# Nanobody variants against a bacterial PIN domain-containing protein

The target was a bacterial PIN domain-containing protein, with the sequence: MIYLDTHIVVWLYSGDIGRLSNLSIALINEHDLFVSPIVILELQYLYEIKRITKKASDVIADLSNRIGLEVCNKDFINIITKATNLKWTRDPFDRIIVSNAALGGDVLVTKDQAMLNNYNNSKW

Starting nanobody (VHH), numbered sequentially along the chain: ELQLVESGGGLVQAGGSLTVSCAASGRNISTFSSGWSRQAPGKERELVAVIFILGSTEYADTVKGRFTISRDNAKNTLYLQMNSLKPEDTAMYYCAARRKSSKEFQYWGQGTQVTVSG

Predicted structure:
């Protein structure tokens, strides 16, 4: 399984496949796709501040139907506990997204350079 | 559960064209890597074409430039357009699908016969 950060989800929804790296495209084509539940909240925030045009529920429903995206059901307390120890960023969305993937040592597809530098299983 | 049913096979003259179809039911074919394989009498099964979740395609060298795979997500249907057909293309054509995490195809249709004469 692989995890996607919020930007990857937005680009997949909008059809901006050209923004994805060749490695990211290969990973998405060959693996089951998951997001942290916190990605849903971040998508809704982006919608509310007018950075995207569709609300989180519409984005998730479309990608679930079209590409089989799933929302992770890992234990949220364990995710948050791991996130409290993650010190290389102050962004709570990023801390939870990384910690969610890291619980199982899972691949995280992200372009974020801080994630790439600090989480060994992040890929671009 | 995903079920696949091929149609559109038949007899065609060398140099001709034919489209075979694969109707999917039970699940959305778009969430699988899907494709076409063929098997001629006395030969091993050959993967002919694959279409991935994000729409990229791959072809066997023996059919590259002559065959085109496509998918219609609204109709839940996979297609193989075969142009410039040769007697060597005579085979049973199977629609196939695999889960993204699998290296092997798990779902298969019953096949449709394509026979190229001349």
């Amino acid at each position: 399984m692989i995890y996607l950060d919020t930007h990857i989800v937005v680009w997949l929804y909008s059809g901006d496949i050209g923004r994805l790296s060749n490695l990211s495209i290969a990973l998405i084509n060959e693996h089951d796709l998951f997001v942290s539940p916190i990605v849903i909240l971040e998508l809704q925030y982006l919608y509310e501040i007018k950075r995207i045009t569709k609300k989180a529920s519409d984005v998730i429903a479309d990608l679930s139907n079209r590409i089989g995206l799933e929302v992770c059901n890992k234990d949220f307390i364990n995710i948050i506990t791991k996130a409290t120890n993650l010190k290389w960023t102050r962004d709570p969305f990023d801390r939870i997204i990384v910690s969610n993937a890291a619980l199982g040592g899972d691949v995280l597809v992200t372009k974020d350079q801080a994630m790439l530098n600090n989480y060994n299983n992040s890929k671009w | 559960e995903l079920q696949l049913v091929e149609s559109g096979g038949g007899l065609v003259q060398a140099g001709g064209s034919l489209t075979v179809s694969c109707a999917a039911s039970g699940r959305n074919i778009s969430t699988f890597s899907s494709g076409w394989s063929r098997q001629a009498p006395g030969k091993e099964r050959e993967l002919v074409a694959v279409i991935f979740i994000l729409g990229s395609t791959e072809y066997a060298d023996t059919v590259k430039g002559r065959f085109t795979i496509s998918r219609d997500n609204a109709k839940n249907t996979l297609y193989l357009q075969m142009n410039s057909l040769k007697p060597e293309d005579t085979a049973m054509y199977y629609c196939a699908a695999r889960r993204k995490s699998s290296k092997e195809f798990q779902y298969w249709g019953q096949g449709t016969q394509v026979t190229v004469s001349g």

All structures and binding effects described here, however plausible, were computed rather than measured.

## Loop contacts around target residues 29–32 and 65–66

The first design carried F52I in CDR2, where the binder's Phe52 rested against target Asn29. Predicted affinity decreased relative to the starting sequence, which remained the parent. The variant could not be placed reliably on the target, so its contacts were unknown. A flat ring may cover the asparagine amide better than a branched aliphatic side chain.

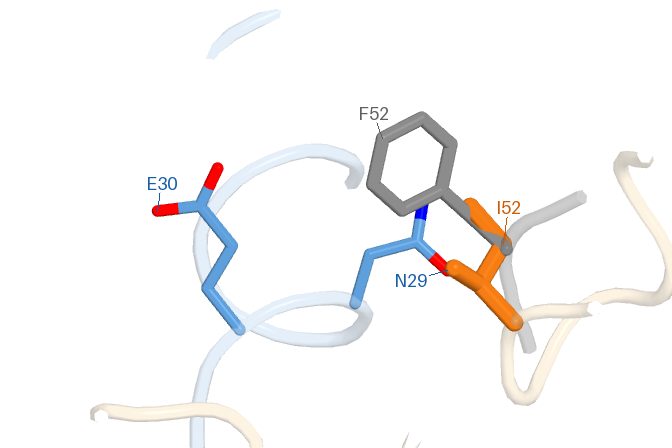
F52I beside target Asn29 and Glu30, with the old side chain in gray, the new one in orange and target residues in blue. Dashes in these pictures mark polar contacts in a single prediction; the text goes by what most predictions agree on, which may be fewer bonds.

In CDR3, S101D replaced a serine that only grazed target Glu30, His31 and Asp32. The mutation was predicted to weaken binding. No dependable model of the complex emerged, but a carboxylate so close to the acidic Glu30 and Asp32 would plausibly be repelled.

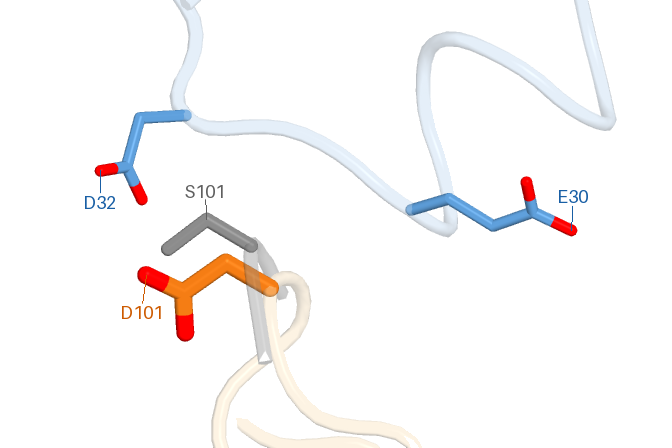
S101D with target Glu30 and Asp32.

S33I changed a CDR1 serine lying at the edge of contact with target Asn29. The modelled interface deteriorated, and the binder's position became uncertain. Isoleucine may have crowded polar groups on the target without offering them a hydrogen bond.

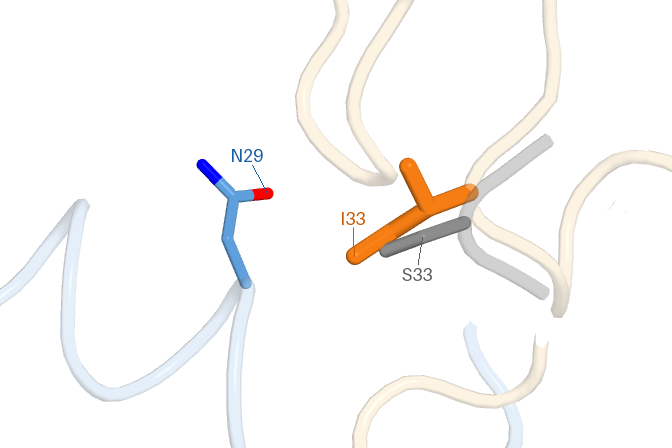
S33I next to target Asn29.

The binder's Asn28, also in CDR1, hydrogen-bonded to both the backbone and the side chain of target Asn65. Shortening it with N28S was predicted to destabilize the complex. The new contacts could not be assigned, although serine probably lacked the reach to reproduce the amide's bonds.

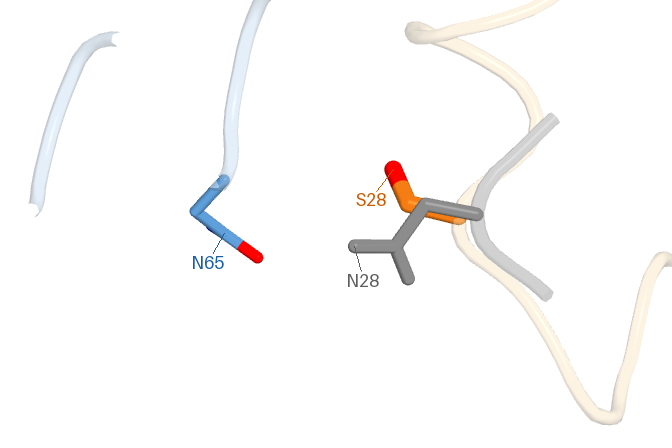
N28S and the nearby target Asn65.

S101P returned to the CDR3 serine that lightly contacted target Glu30, His31 and Asp32. Predicted affinity fell below that of the parent sequence. With no reliable bound arrangement, the cause stayed open: proline removes the hydroxyl and the backbone NH and restricts the loop, any of which could matter beside this polar patch.

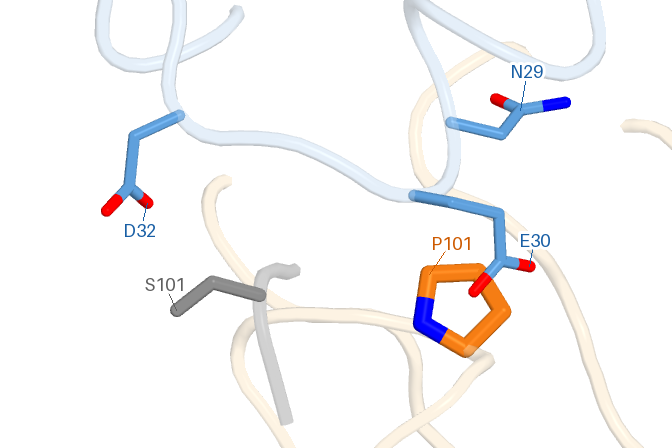
S101P laid onto the parent's pose, with target Asn29, Glu30 and Asp32.

S30Y put an aromatic ring in place of the CDR1 serine that hydrogen-bonded to the backbone of target Arg66. Binding was predicted to weaken, and the variant had no well-defined placement. A tyrosine hydroxyl sits much farther from the main chain, so it probably could not preserve serine's close approach.

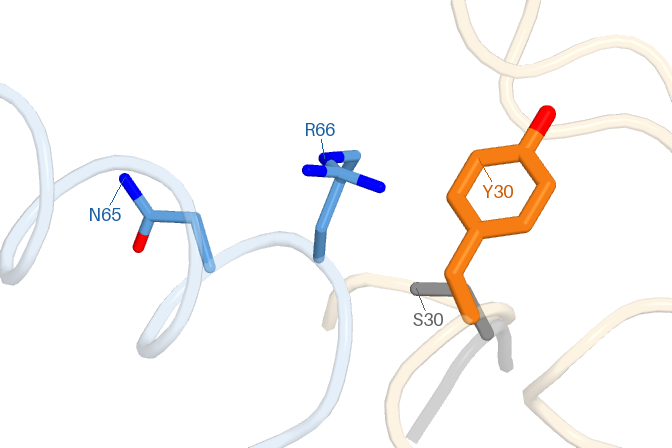
S30Y with target Asn65 and Arg66.

## CDR3 and CDR2 along target residues 25–32

K100P altered the CDR3 lysine that lay against target Glu30 and His31 and hydrogen-bonded to the backbone of target Ile67. Predicted affinity increased, and this design became the parent sequence. Pro100 kept the contacts with Glu30 and His31 but gave up the hydrogen bond. Elsewhere, binder Ser101 gained a hydrogen bond to target Asp32, and binder Ile53 shifted from target Ile67 to target Ile28. Proline may have held CDR3 in a shape that suited the surface well enough to outweigh the lost bond.

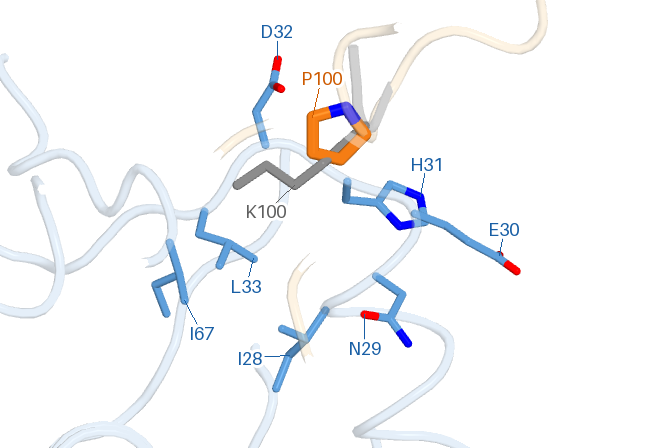
K100P among target residues Ile28 through Leu33 and Ile67.

On the K100P parent, S56Q lengthened a CDR2 residue that hydrogen-bonded to target Asn29. The mutation was predicted to stabilize the complex and was carried forward. Gln56 still bonded to Asn29 and also reached target Ile25. Its methylene groups likely covered some nonpolar surface while its amide took over the polar role.

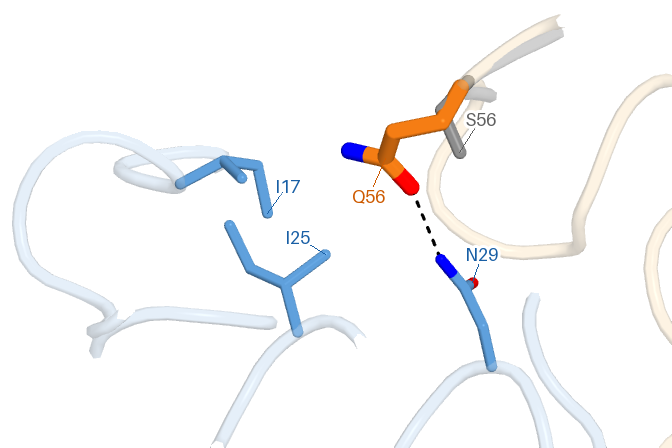
S56Q with target Ile17, Ile25 and Asn29.

F52I was then made on K100P+S56Q, in which the binder's Phe52 still leaned on target Asn29. Predicted affinity decreased sharply. Once again the variant could not be positioned with confidence, suggesting that the added contacts nearby were no substitute for the ring.

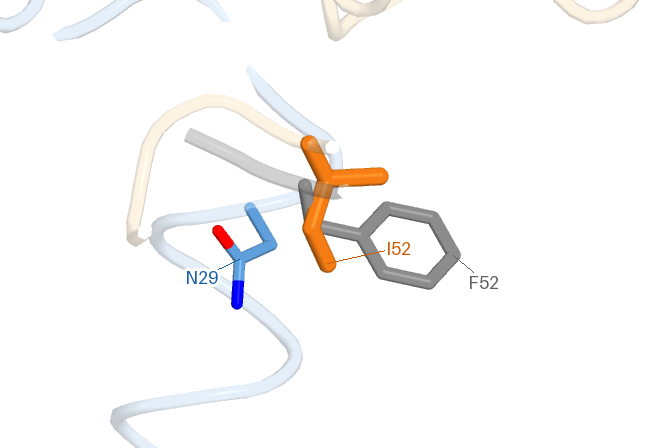
F52I on the K100P+S56Q parent, beside target Asn29.

F52P exchanged the same ring, the partner of target Asn29, for proline. The modelled interface deteriorated greatly. Pro52 hardly reached Asn29, binder Leu54 lost its packing against target Ile25 and Asn29, and binder Ile53 moved from target Ile28 back to Ile67. A new hydrogen bond from binder Ser30 to the backbone of target Asn65 did not compensate. Phe52 therefore seemed both to cover Asn29 and to help seat its CDR2 neighbours.

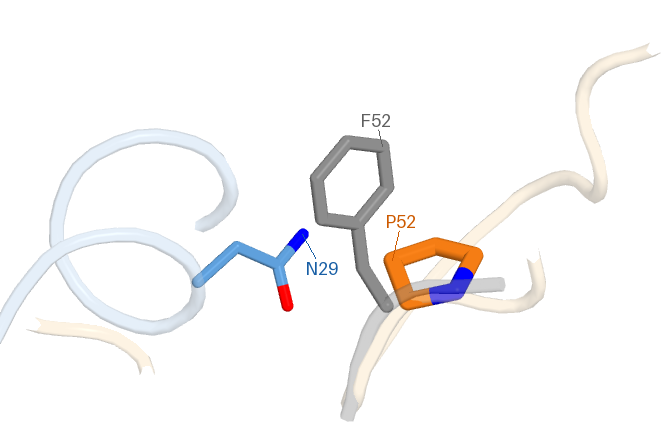
F52P next to target Asn29.

## CDR1 and CDR3 near target Asn29 and Glu30

S33N introduced an amide at the CDR1 serine that only skimmed target Asn29. It was predicted to strengthen binding, making K100P+S56Q+S33N the parent sequence. Binder Asn33 hydrogen-bonded to the backbone of Asn29, and binder Arg98 formed a salt bridge with target Glu30, although the backbone of binder Ile53 lost its bond to Asn29. Since the similarly sized isoleucine had lowered predicted affinity on the starting sequence, the benefit probably came from polar reach more than bulk.

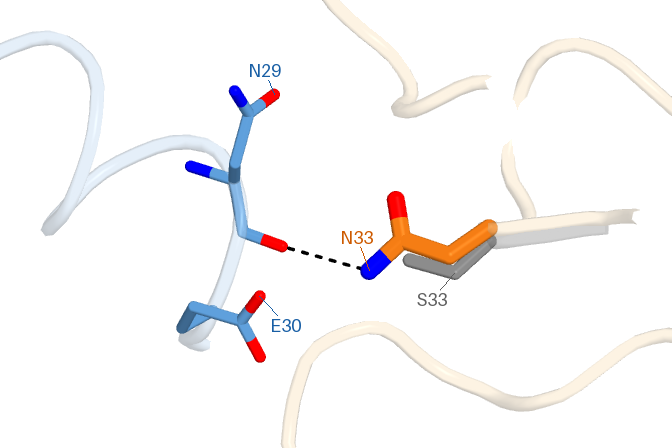
S33N with target Asn29 and Glu30.

P100Y replaced the CDR3 proline nestled against target Glu30 and His31. This was predicted to destabilize the complex severely, and no trustworthy bound structure was obtained. Tyrosine, like the original lysine, lacks proline's backbone constraint, and its large ring may also have been hard to accommodate.

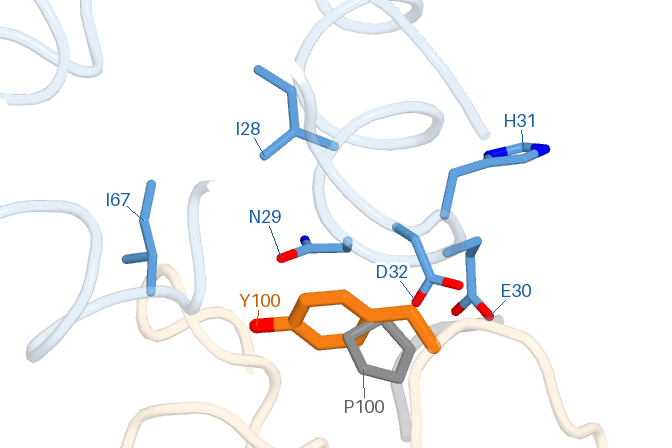
P100Y laid onto the parent's pose, with target Ile28 through Asp32 and Ile67.

## CDR2 and the nonpolar surface around target Ile25 and Ile28

The binder's Leu54 sat against target Leu12, Ile25, Ile28 and Asn29, with its backbone hydrogen-bonded to Asn29. With L54V, predicted affinity dropped steeply. Val54 retained the backbone bond, but its side chain contacted only Ile28. Valine is shorter and branches closer to the main chain, so it likely left much of this hydrophobic patch unfilled.

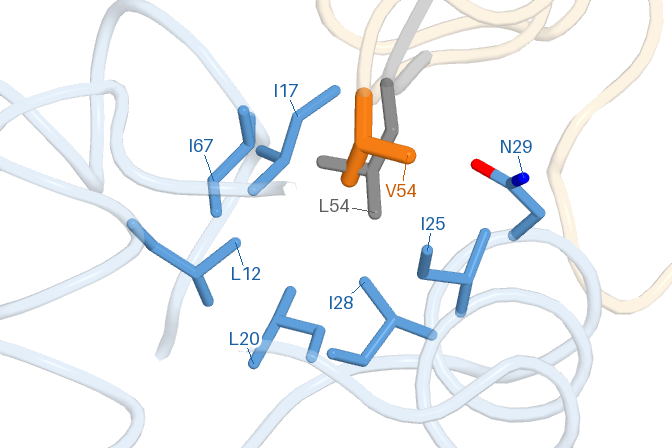
L54V amid target Leu12, Ile25, Ile28, Asn29 and their neighbours.

L54M offered a longer, unbranched side chain to the leucine's partners, target Leu12, Ile25, Ile28 and Asn29. The mutation was predicted to weaken binding, though less than L54V. Met54 kept all of leucine's contacts and added target Ile17, while binder Ile53 regained its backbone bond to Asn29. The contacts thus did not explain the result; one possibility is the cost of ordering a more flexible side chain.

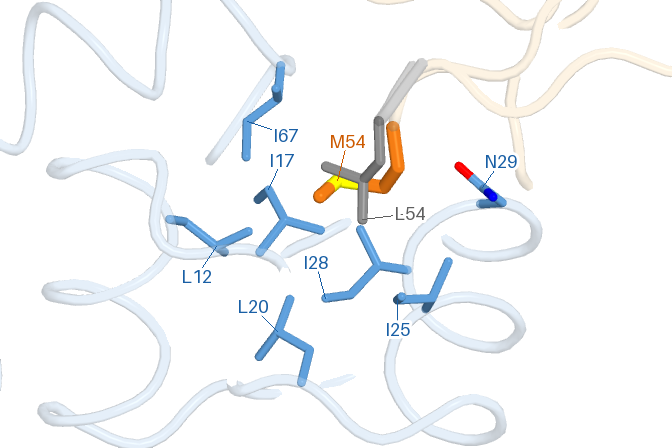
L54M with target Leu12, Ile17, Ile25, Ile28 and Asn29.

Q56N removed a methylene from the CDR2 glutamine that touched target Ile25 and hydrogen-bonded to target Asn29. The modelled interface deteriorated. Asn56 preserved the hydrogen bond but no longer met Ile25, and binder Leu54 lost contact with target Leu12. Serine, asparagine and glutamine all bonded to Asn29 from this position, so glutamine's advantage probably lay in its length.

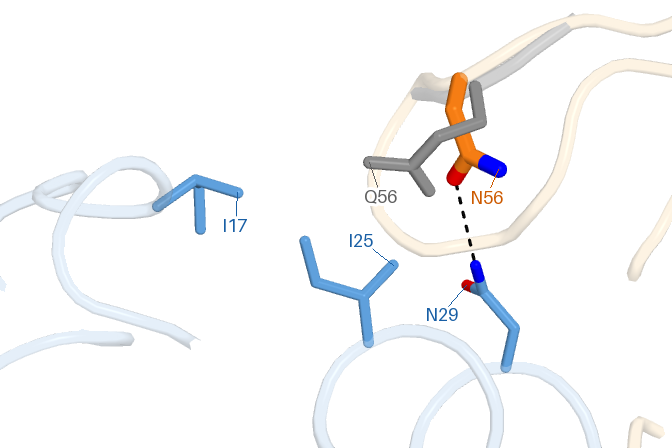
Q56N beside target Ile17, Ile25 and Asn29.

L54A left just a methyl group where the binder's leucine had met target Leu12, Ile25, Ile28 and Asn29. A large decrease in predicted affinity followed. Ala54 made only the backbone hydrogen bond to Asn29. Together with the valine result, this implied that the bond could not make up for lost hydrophobic burial.

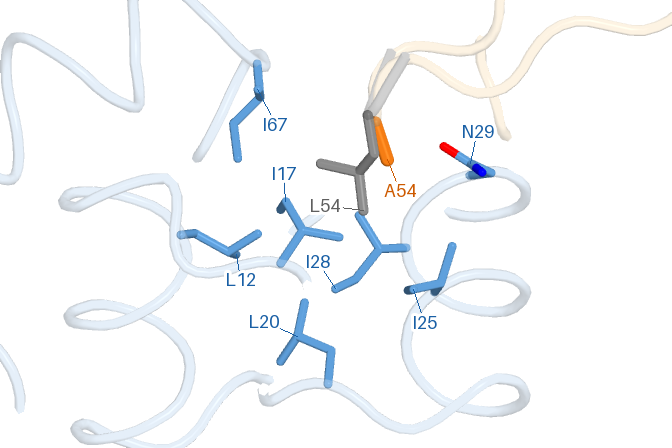
L54A facing target Leu12, Ile25, Ile28, Asn29 and surrounding residues.

I53V trimmed the adjacent CDR2 isoleucine, which contacted target Ile28 and Asn29. Predicted affinity was essentially unchanged, and the parent sequence was retained. Val53 lay against target Ile67 instead and made a backbone hydrogen bond to Asn29, apparently an even exchange.

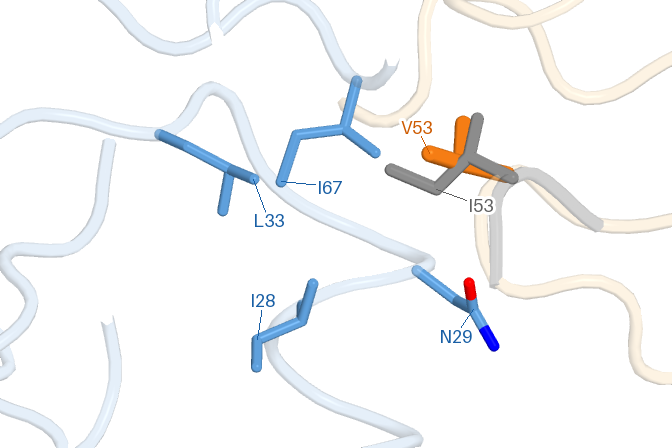
I53V with target Ile28, Asn29, Leu33 and Ile67.

## The interface as a whole

The best design overall was S33N+S56Q+K100P, with a predicted affinity far above that of the starting nanobody.

Its sequence was: ELQLVESGGGLVQAGGSLTVSCAASGRNISTFNSGWSRQAPGKERELVAVIFILGQTEYADTVKGRFTISRDNAKNTLYLQMNSLKPEDTAMYYCAARRPSSKEFQYWGQGTQVTVSG

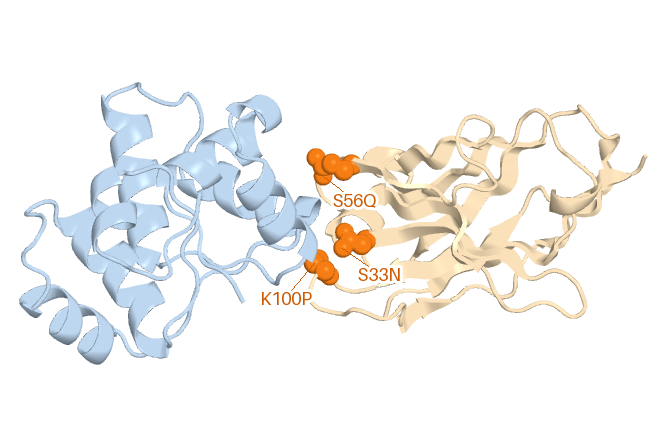
The whole final complex, with the target in pale blue, the binder in pale orange and the side chains that differ from the start as orange spheres.

The final interface was modelled with confidence and centred on target Asn29, which was contacted by binder Asn33, Phe52, Ile53, Leu54 and Gln56. Here the predictions favored an aromatic ring at binder position 52 and leucine at 54, whose size and shape appeared to suit target Leu12, Ile25 and Ile28. They also favored amides with enough reach: asparagine at 33 to bond to the target backbone, and glutamine at 56 to span target Ile25 and Asn29. Binder position 53 accepted either isoleucine or valine.

In CDR3, the predictions favored proline at 100 against target Glu30 and His31, and a small, neutral hydrogen-bonding residue, serine, at 101. Binder Arg98 and Arg99 formed salt bridges with target Glu30 and Asp32, respectively, although neither arginine was varied. In CDR1, the predictions supported keeping Asn28 and Ser30, which bonded to the backbone of target Asn65 and Arg66. Binder Thr31, also never varied, rested on target Ile67 and Gly68.

The changes most strongly disfavored by the predictions were removing the binder's aromatic ring at 52, shrinking Leu54 and replacing Pro100 with tyrosine. Also disfavored were methionine at 54, shorter side chains at 28 or 56, tyrosine at 30, isoleucine at 33, and aspartate or proline at 101. Overall, the modelled target preferred a close hydrophobic fit beside Asn29, surrounded by polar side chains of just the length needed to reach their partners.